A leucine on a helix of the target, an MPN domain-containing protein from Mucoromycotina, marked the site where the starting nanobody's framework, CDR2 and CDR3 converged.

Target sequence: MSIQYKVSPRAYALPILHAAKYSSSTVCGVLLGKVDAQEVEVVSAIPFFHHWTALTPMLETALQQAEIYATLNDLKIVGWYQANEHDDDVTVHDNAIKVTDLIRQRIPQAVIFIVDDRKTDSSDKKESSILPYIFSENQWRANKLAFTKESNFGFTYEETVPKVRGLFSTSAYNKVVDFDDHLEDVSLDWFTSPELKI

Starting nanobody: QVQLVESGGGLVQAGGTLKLSCAASGSLAKMYAVAWYRQAPGKQRELVASIFSGDLTLYADSVKGRFTISKDNAENTLYLRMNSLKPEDTAVYYCKAVSPGDLFGDQYWGQGTQVTVSS

Modelled complex:
């Protein structure tokens, strides 16, 4: 049985814009969505860090608060996203595996999104900047055909990639708020990034 | 174990103001989150406003700019001040708290208070 993944414009945009805002840093966060027997709909994301340090008390706090937010809004944490510091590094690092293994204990269909920064400037206006990984056969496997007709990953809106690329020209990435930002100014809404219109 | 009791509901004319209270038997300052929900007749319960640790407040789009959530930690009371009320705001309003407990906390609900907005 093949699980289908549907990704909203907001769930696609936030990891990419987060990476653009903090382009010299590793960034990460969680994916929020809805799950049924044959489908995972990834509806949003919550940015966590641009000052990444593995296995910190702040990670536990961010995960707890994100889970409470998700539950209050009838959503689940369905994955993790990360943009690695080096722009050609699209691999899943141990820190992402450890966090996502915790998510898999609750949501077996959990996904990892790795941002490929080099594809944000691609001449192919439909080429995705996200490389999804799914846990299969006891390992995390890249879905290199994601968002094509041959894959089980699609968008809820067909023009998602061009739409998000258009957001770069407006410097929309400056409106992303992550948990690190919230720690410095507790009035900042890192759950919804309300000034970011997608 | 936390008990939550709402009060302050009633009948109000459109454009009016109402302030709901939710008295908690436990410390609101220590809650992971506190929230107001509402349920209109025939509809599912929906989140209206919430406060997370660190005092971050969040609002549903339908009430932004009109409603204000607040808490008084000394009185262990959560409030919802509702301005510019519309008939569409007619609902039973419920208080919710997420207290420290297991990893994601224990959830508690009040019994609700009726708000009716007449045109």
């Amino acid at each position: 049985m093949s699980i289908q993944y549907k990704v909203s414009p907001r769930a696609y945009a936030l990891p990419i814009l987060h990476a653009a805002k903090y382009s010299s840093s590793t960034v990460c966060g969680v994916l929020l969505g809805k799950v049924d027997a044959q489908e995972v709909e990834v509806v949003s994301a919550i940015p966590f860090f641009h000052h990444w340090t593995a296995l910190t008390p702040m990670l536990e706090t961010a995960l707890q608060q994100a889970e409470i937010y998700a539950t209050l809004n009838d959503l689940k944490i369905v994955g993790w996203y990360q943009a690695n510091e080096h722009d050609d590094d699209v691999t899943v690092h141990d820190n992402a595996i450890k966090v996502t293994d915790l998510i898999r204990q609750r949501i077996p269909q959990a996904v990892i999104f790795i941002v490929d920064d080099r594809k944000t400037d691609s001449s192919d206006k439909k080429e995705s900047s996200i490389l999804p990984y799914i846990f299969s056969e006891n390992q995390w496997r890249a879905n290199k055909l994601a968002f094509t007709k041959e894959s089980n990953f699609g968008f809820t809106y067909e023009e998602t990639v061009p739409k998000v690329r258009g957001l770069f020209s407006t410097s929309a990435y400056n409106k992303v708020v992550d948990f690190d930002d919230h720690l410095e100014d507790v009035s900042l809404d890192w759950f919804t990034s309300p000034e970011l219109k997608i | 174990q936390v008990q939550l009791v709402e009060s302050g509901g009633g009948l109000v004319q459109a454009g009016g103001t109402l302030k709901l209270s939710c008295a908690a038997s436990g410390s609101l300052a220590k809650m992971y989150a506190v929230a107001w929900y509402r349920q209109a007749p025939g509809k599912q319960r929906e989140l209206v406003a919430s406060i997370f640790s660190g005092d971050l407040t969040l609002y549903a789009d339908s009430v932004k700019g009109r409603f204000t959530i607040s808490k008084d930690n000394a009185e262990n009371t959560l409030y919802l001040r509702m301005n510019s009320l519309k008939p569409e705001d007619t609902a039973v309003y419920y208080c919710k708290a997420v207290s420290p407990g297991d990893l994601f906390g224990d959830q508690y609900w009040g019994q609700g208070t009726q708000v009716t907005v007449s045109s």

That residue was Leu72; numbering runs sequentially along each chain, without an antibody scheme. Its helix also presented Gln64, Gln65, Glu67, Ile68, Tyr69 and Thr71, beside a loop bearing Asp189 and Phe191. All structures and outcomes here were computed, and none was measured. Each step changed the baseline, the best binder design so far.

## Step 1: p.Pro100Arg

Pro100, in the binder's CDR3, had no lasting target contact. The p.Pro100Arg variant was predicted to bind far worse and was dropped. It could not be placed reliably on the target, perhaps because proline's rigidity had shaped the loop.

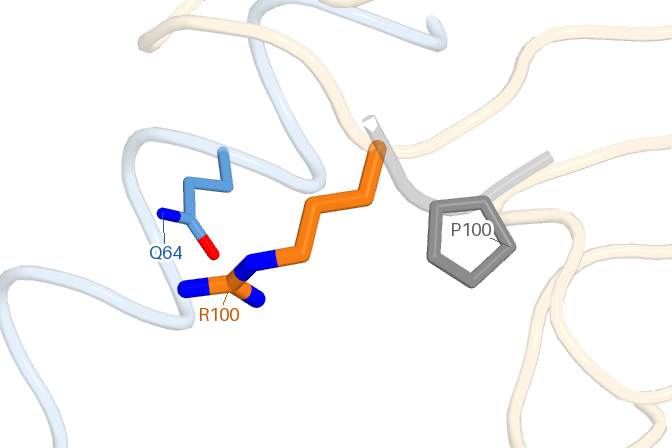
The p.Pro100Arg change near target Gln64, with the old side chain gray, the new one orange and target residues blue. Here and below, any dashes link polar atoms that lie close in one sampled model; some don't hold up in repeat predictions, and the text doesn't count them.

## Step 2: p.Leu56Ile + p.Pro100Arg

CDR2's Leu56 lay against target Asp189 and Phe191, while Pro100 lacked a steady partner. Compared with the baseline, the pair produced far looser predicted binding. No dependable pose emerged, which the arginine alone could explain.

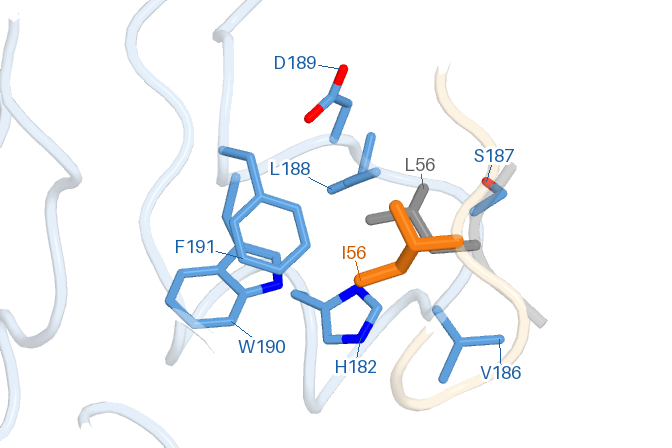
The p.Leu56Ile change, overlaid on the earlier pose, near target Asp189 and Phe191.

## Step 3: p.Gly54Asn

Gly54 in CDR2 only grazed target Val186. With asparagine there, predicted affinity fell far below the baseline. The binder's placement became uncertain; glycine may have allowed a turn that other residues adopt less easily.

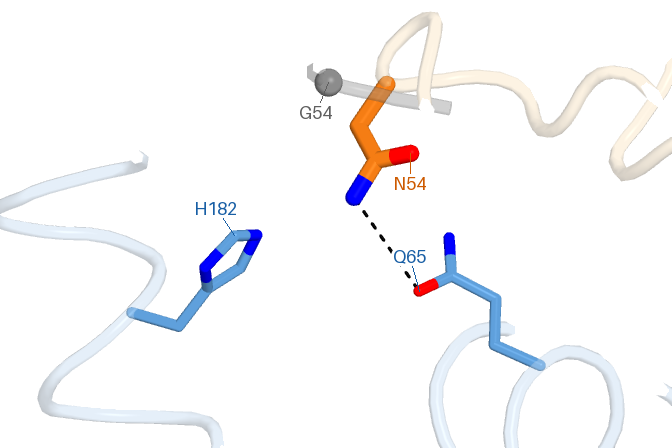
The p.Gly54Asn change with target Gln65 and His182.

## Step 4: p.Gly54Glu + p.Pro100Arg

Binder Gly54 brushed target Val186, and Pro100 touched nothing consistently. The variant's modelled interface was far worse. Its pose was unresolved, and since the arginine had already done this alone, glutamate's effect remained unknown.

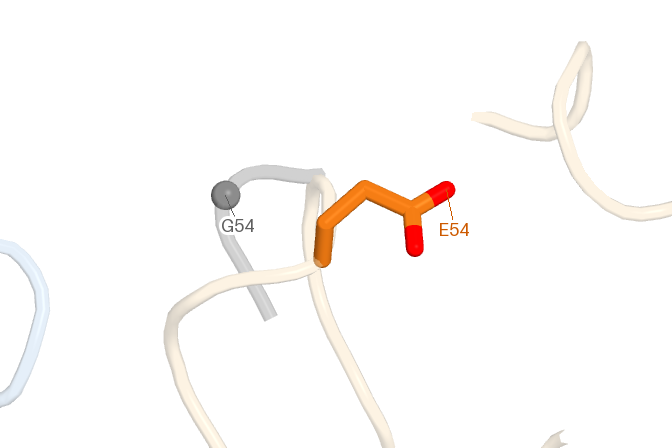
The p.Gly54Glu change, overlaid on the earlier pose, with no target residue near enough to draw.

## Step 5: p.Phe52Ile + p.Leu103Gly

CDR2's Phe52 covered target Ile68, Tyr69, Leu72 and Phe191, and the backbone of CDR3's Leu103 hydrogen-bonded to target Gln64. The pair produced tighter predicted binding and became the baseline.

Ile52 kept the same partners except Ile68, while Gly103 lost the hydrogen bond and skimmed target Arg106. A smaller hydrophobic side chain may have fitted the patch better, or glycine may have relaxed CDR3; neither change was tried alone.

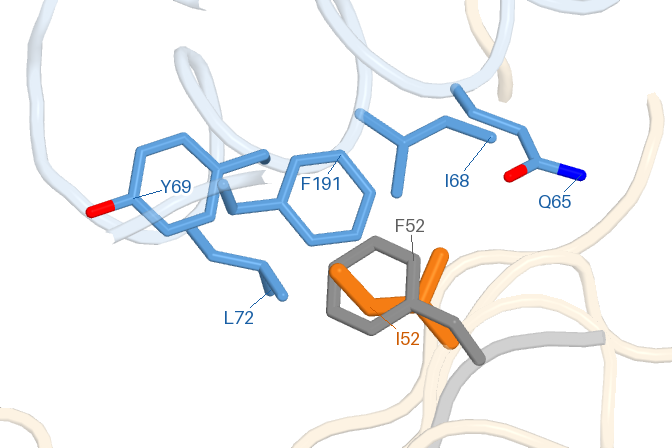
The p.Phe52Ile change among target Ile68, Tyr69, Leu72 and Phe191.

## Step 6: p.Leu56Gly + p.Leu58Phe

Both CDR2 leucines rested on target Asp189 and Phe191, and Leu58 also met Tyr69. Predicted affinity dropped sharply, and the baseline stood. No trustworthy pose was found. Removing one side chain while enlarging its neighbour plausibly spoiled the fit against the target loop.

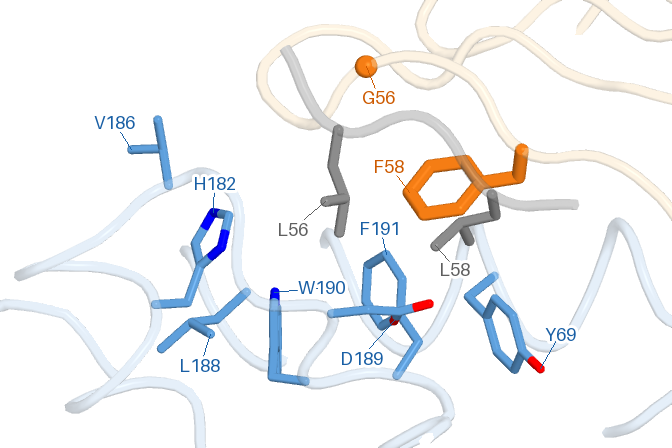
The p.Leu56Gly + p.Leu58Phe changes near target Tyr69, Asp189 and Phe191.

## Step 7: p.Phe104Leu

CDR3's Phe104 leaned on target Glu67 and Arg106. The variant was predicted to bind about as well as the baseline and was not adopted. Leu104 met target Glu67, Ile68 and Thr71, and binder Ser53 gained a hydrogen bond to target Gln65. These gains may have offset leaving Arg106.

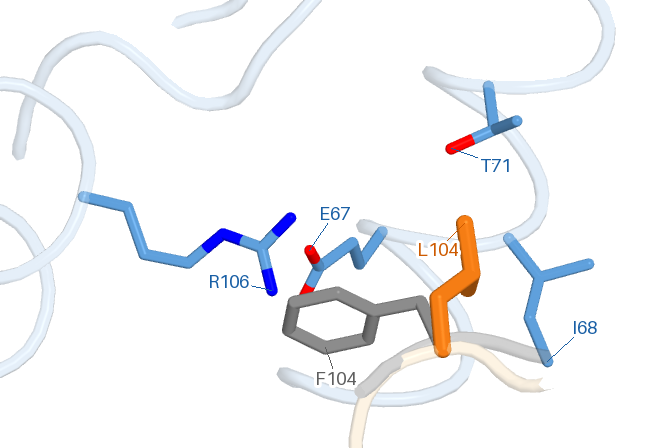
The p.Phe104Leu change with target Glu67, Ile68, Thr71 and Arg106.

## Step 8: p.Leu58Asn + p.Val98Met

Binder Leu58 contacted target Tyr69, Asp189 and Phe191, while CDR3's Val98 just reached Leu72. The pair gave looser modelled binding and was discarded.

Asn58 hydrogen-bonded to target Asp189, Met98 spread over Ile68, Thr71 and Leu72, and binder Ile52 picked up Ile68. The hydrogen bond may have been a poor exchange for leucine's nonpolar packing, though methionine could also have been responsible.

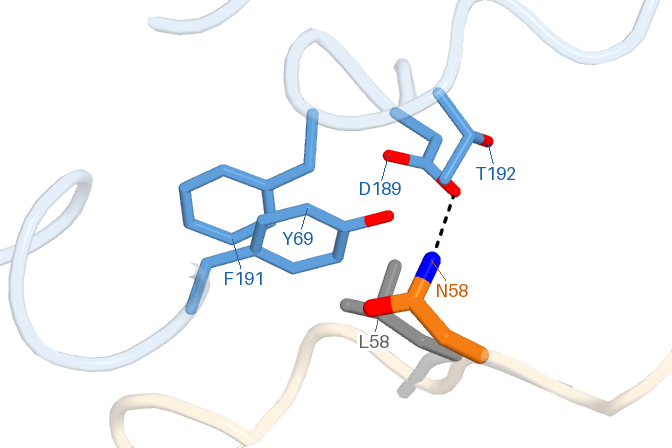
The p.Leu58Asn change beside target Tyr69, Asp189 and Phe191.

## Step 9: p.Met31Leu + p.Asp55Ser

Neither Met31 in CDR1 nor Asp55 in CDR2 held a stable target contact. Predicted affinity increased, and both changes entered the baseline.

Ser55 hydrogen-bonded to target Gln65, binder Ile52 reached target Ile68, and Leu31 still had no regular partner. A small hydroxyl pairing with the glutamine amide was a plausible cause, but the serine was never tested separately.

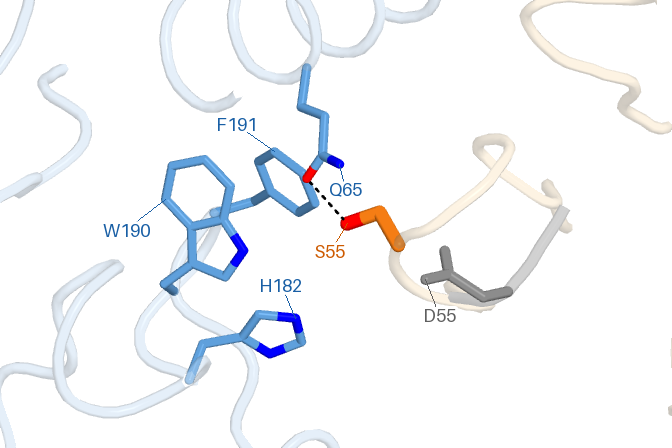
The p.Asp55Ser change near target Gln65 and His182, with the old binder overlaid on the new pose.

## Step 10: p.Tyr32Leu + p.Leu56Ile

CDR1's Tyr32 sat against target Ile68, and binder Leu56 against His182, Asp189 and Phe191. The modelled interface was about as good as before, so the baseline stayed. Leu32 retained Ile68 and Ile56 kept only Phe191, suggesting that these hydrophobic contacts were sufficient here.

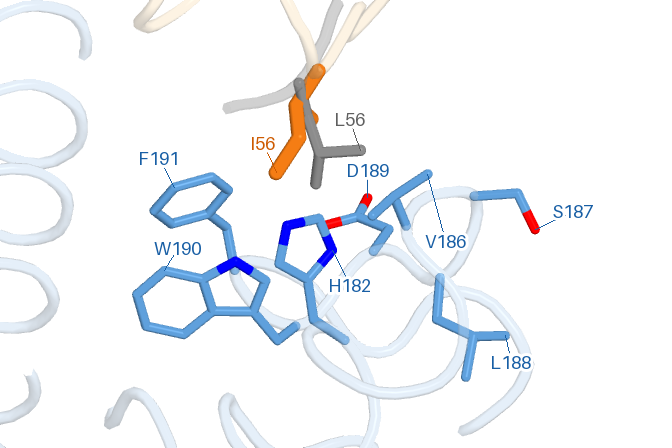
The p.Leu56Ile change with target His182, Asp189 and Phe191.

## Step 11: p.Leu58Asp

In this baseline, binder Leu58 touched target Tyr69. Aspartate produced far looser predicted binding and was rejected. Asp58 lay close to target Asp189, so repulsion between negative charges probably compounded the loss of nonpolar packing. A new contact between framework Tyr37 and target Leu72 did not compensate.

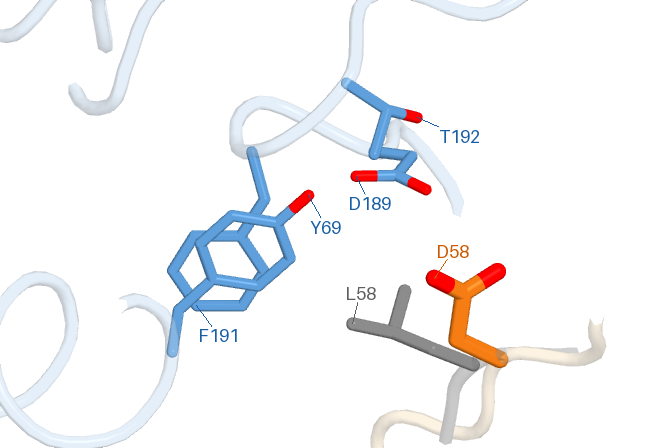
The p.Leu58Asp change near target Tyr69 and Asp189.

## Step 12: p.Gly105Leu

Gly105 in CDR3 made no persistent contact with the target. With leucine there, computed affinity rose, and the variant became the baseline.

Leu105 lay across target Glu67, Ile68 and Thr71, probably burying helix surface that glycine could not cover. Binder Gly103 gained a backbone hydrogen bond to target Arg106, and binder Phe104 exchanged Glu67 for target Lys76 and Ile107.

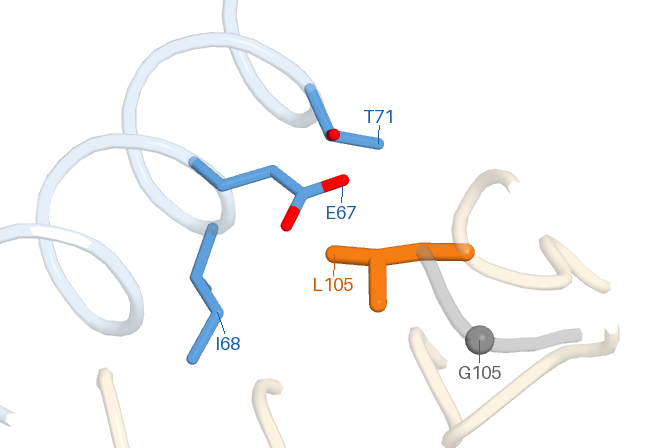
The p.Gly105Leu change with target Glu67, Ile68 and Thr71.

## Step 13: p.Ile52Leu

Binder Ile52 nestled among target Ile68, Tyr69, Leu72 and Phe191. The leucine variant was predicted to bind worse, so isoleucine stayed.

Leu52 lost Ile68. Despite some gains elsewhere, binder Ser55, Leu56 and Phe104 lost their links to target Gln65, His182 and Lys76, respectively. Since the two residues are isomers, branching probably affected how the binder sat.

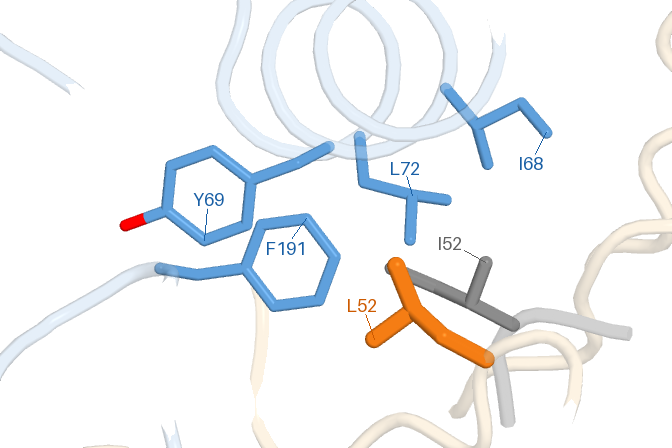
The p.Ile52Leu change among target Ile68, Tyr69, Leu72 and Phe191.

## Step 14: p.Tyr32Asn + p.Leu105Val

Binder Tyr32 now hydrogen-bonded to target Gln64 and touched Ile68, while Leu105 spanned Glu67, Ile68 and Thr71. The pair loosened predicted binding and was dropped.

Asn32 kept only Ile68, Val105 kept only Thr71, and binder Phe104 left target Lys76 and Ile107. Valine may have been too short, although asparagine's share was unresolved.

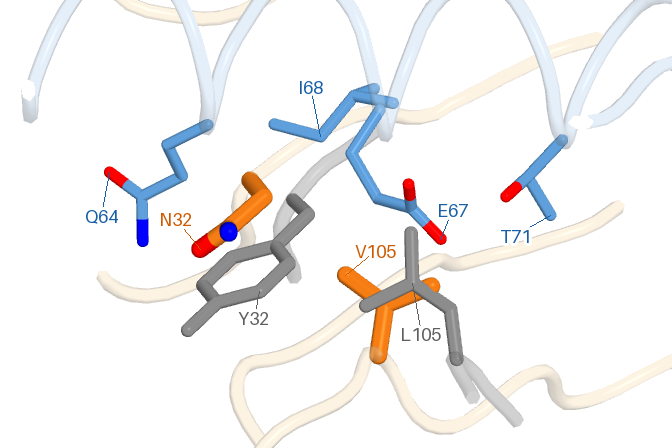
The p.Tyr32Asn + p.Leu105Val changes with target Gln64, Glu67, Ile68 and Thr71.

## Step 15: p.Tyr32Gln

Binder Tyr32, the partner of target Gln64 and Ile68, was changed alone. Predicted affinity roughly matched the baseline, which was retained. Gln32 held Ile68 without the Gln64 hydrogen bond, suggesting that neither that bond nor the aromatic ring was essential.

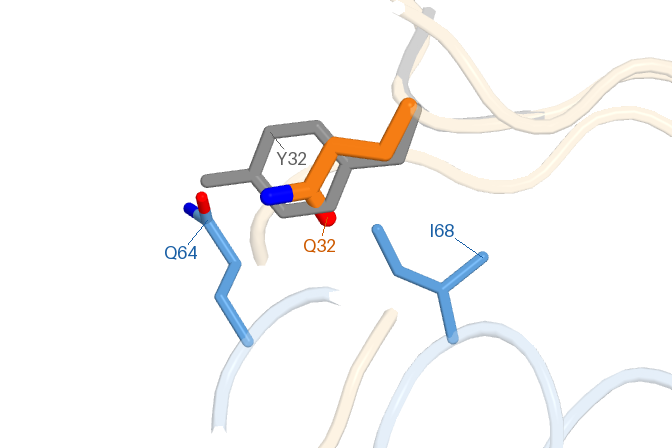
The p.Tyr32Gln change beside target Gln64 and Ile68.

## Step 16: p.Tyr32Gly + p.Gln107His

Binder Tyr32 engaged target Gln64 and Ile68, and CDR3's Gln107 met Thr71. The variant was modelled as binding worse and was set aside.

His107 retained Thr71, but Gly32 scarcely reached Ile68. Other contacts formed, while binder Ala33, Ile52 and Ser55 lost their links to target Leu72, Ile68 and Gln65, respectively. Removing the tyrosine may have let the binder shift, though histidine could have contributed.

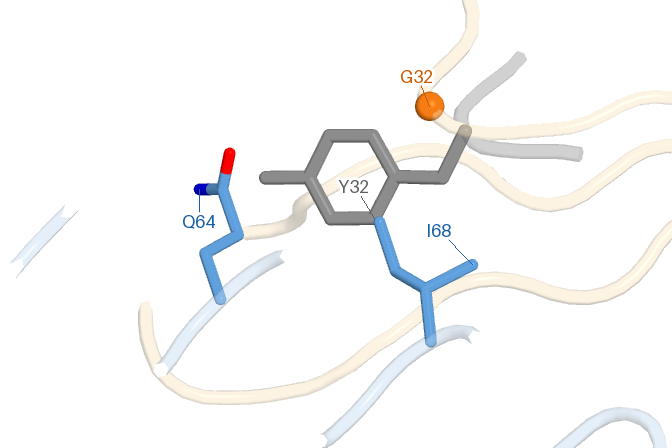
The p.Tyr32Gly change beside target Gln64 and Ile68.

## Step 17: p.Ser50Tyr + p.Val98Ala

CDR2's Ser50 lightly touched target Leu72, and binder Val98 rested on Thr71. The pair gave far looser predicted binding and was not kept. The pose was too uncertain to read; crowding by tyrosine or lost packing from alanine were both possible causes.

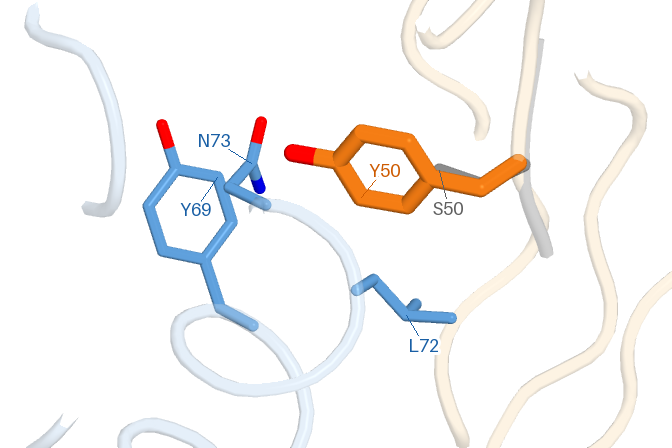
The p.Ser50Tyr change near target Tyr69, Leu72 and Asn73.

## The resulting design

The best design came from step 12 and carried p.Met31Leu + p.Phe52Ile + p.Asp55Ser + p.Leu103Gly + p.Gly105Leu. It was predicted to bind far better than the starting nanobody, with a confidently modelled interface.

Final sequence: QVQLVESGGGLVQAGGTLKLSCAASGSLAKLYAVAWYRQAPGKQRELVASIISGSLTLYADSVKGRFTISKDNAENTLYLRMNSLKPEDTAVYYCKAVSPGDGFLDQYWGQGTQVTVSS

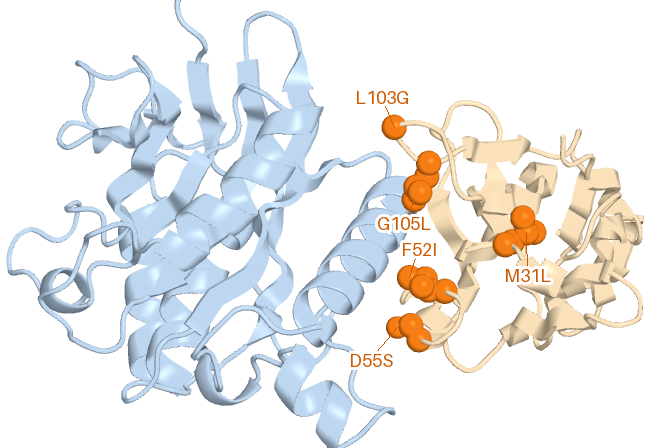
The whole final complex, with the target pale blue, the binder pale orange and side chains that differ from the start as orange spheres.

## What the target wanted

The predictions favored medium-sized hydrophobic side chains at the core of the interface. Binder Ile52 met target Ile68, Tyr69, Leu72 and Phe191, binder Leu56 and Leu58 flanked Phe191, and binder Leu105 covered Glu67, Ile68 and Thr71. Hydrogen bonds accompanied this packing, from binder Tyr37 to the target's Leu72 backbone, from Ser55 to Gln65, and from the Gly103 backbone to Arg106. Binder position 32 tolerated tyrosine, glutamine or, in a paired change, leucine against target Ile68.

The predictions disfavored a negative charge at binder position 58, leucine at 52, asparagine at 54 and arginine at 100. The last two showed that loop residues with little target contact could still matter. On the weaker evidence of paired changes, the predictions also argued against shrinking positions 56, 98 or 105, putting glycine or asparagine at 32, and adding aromatic bulk at 50 or 58.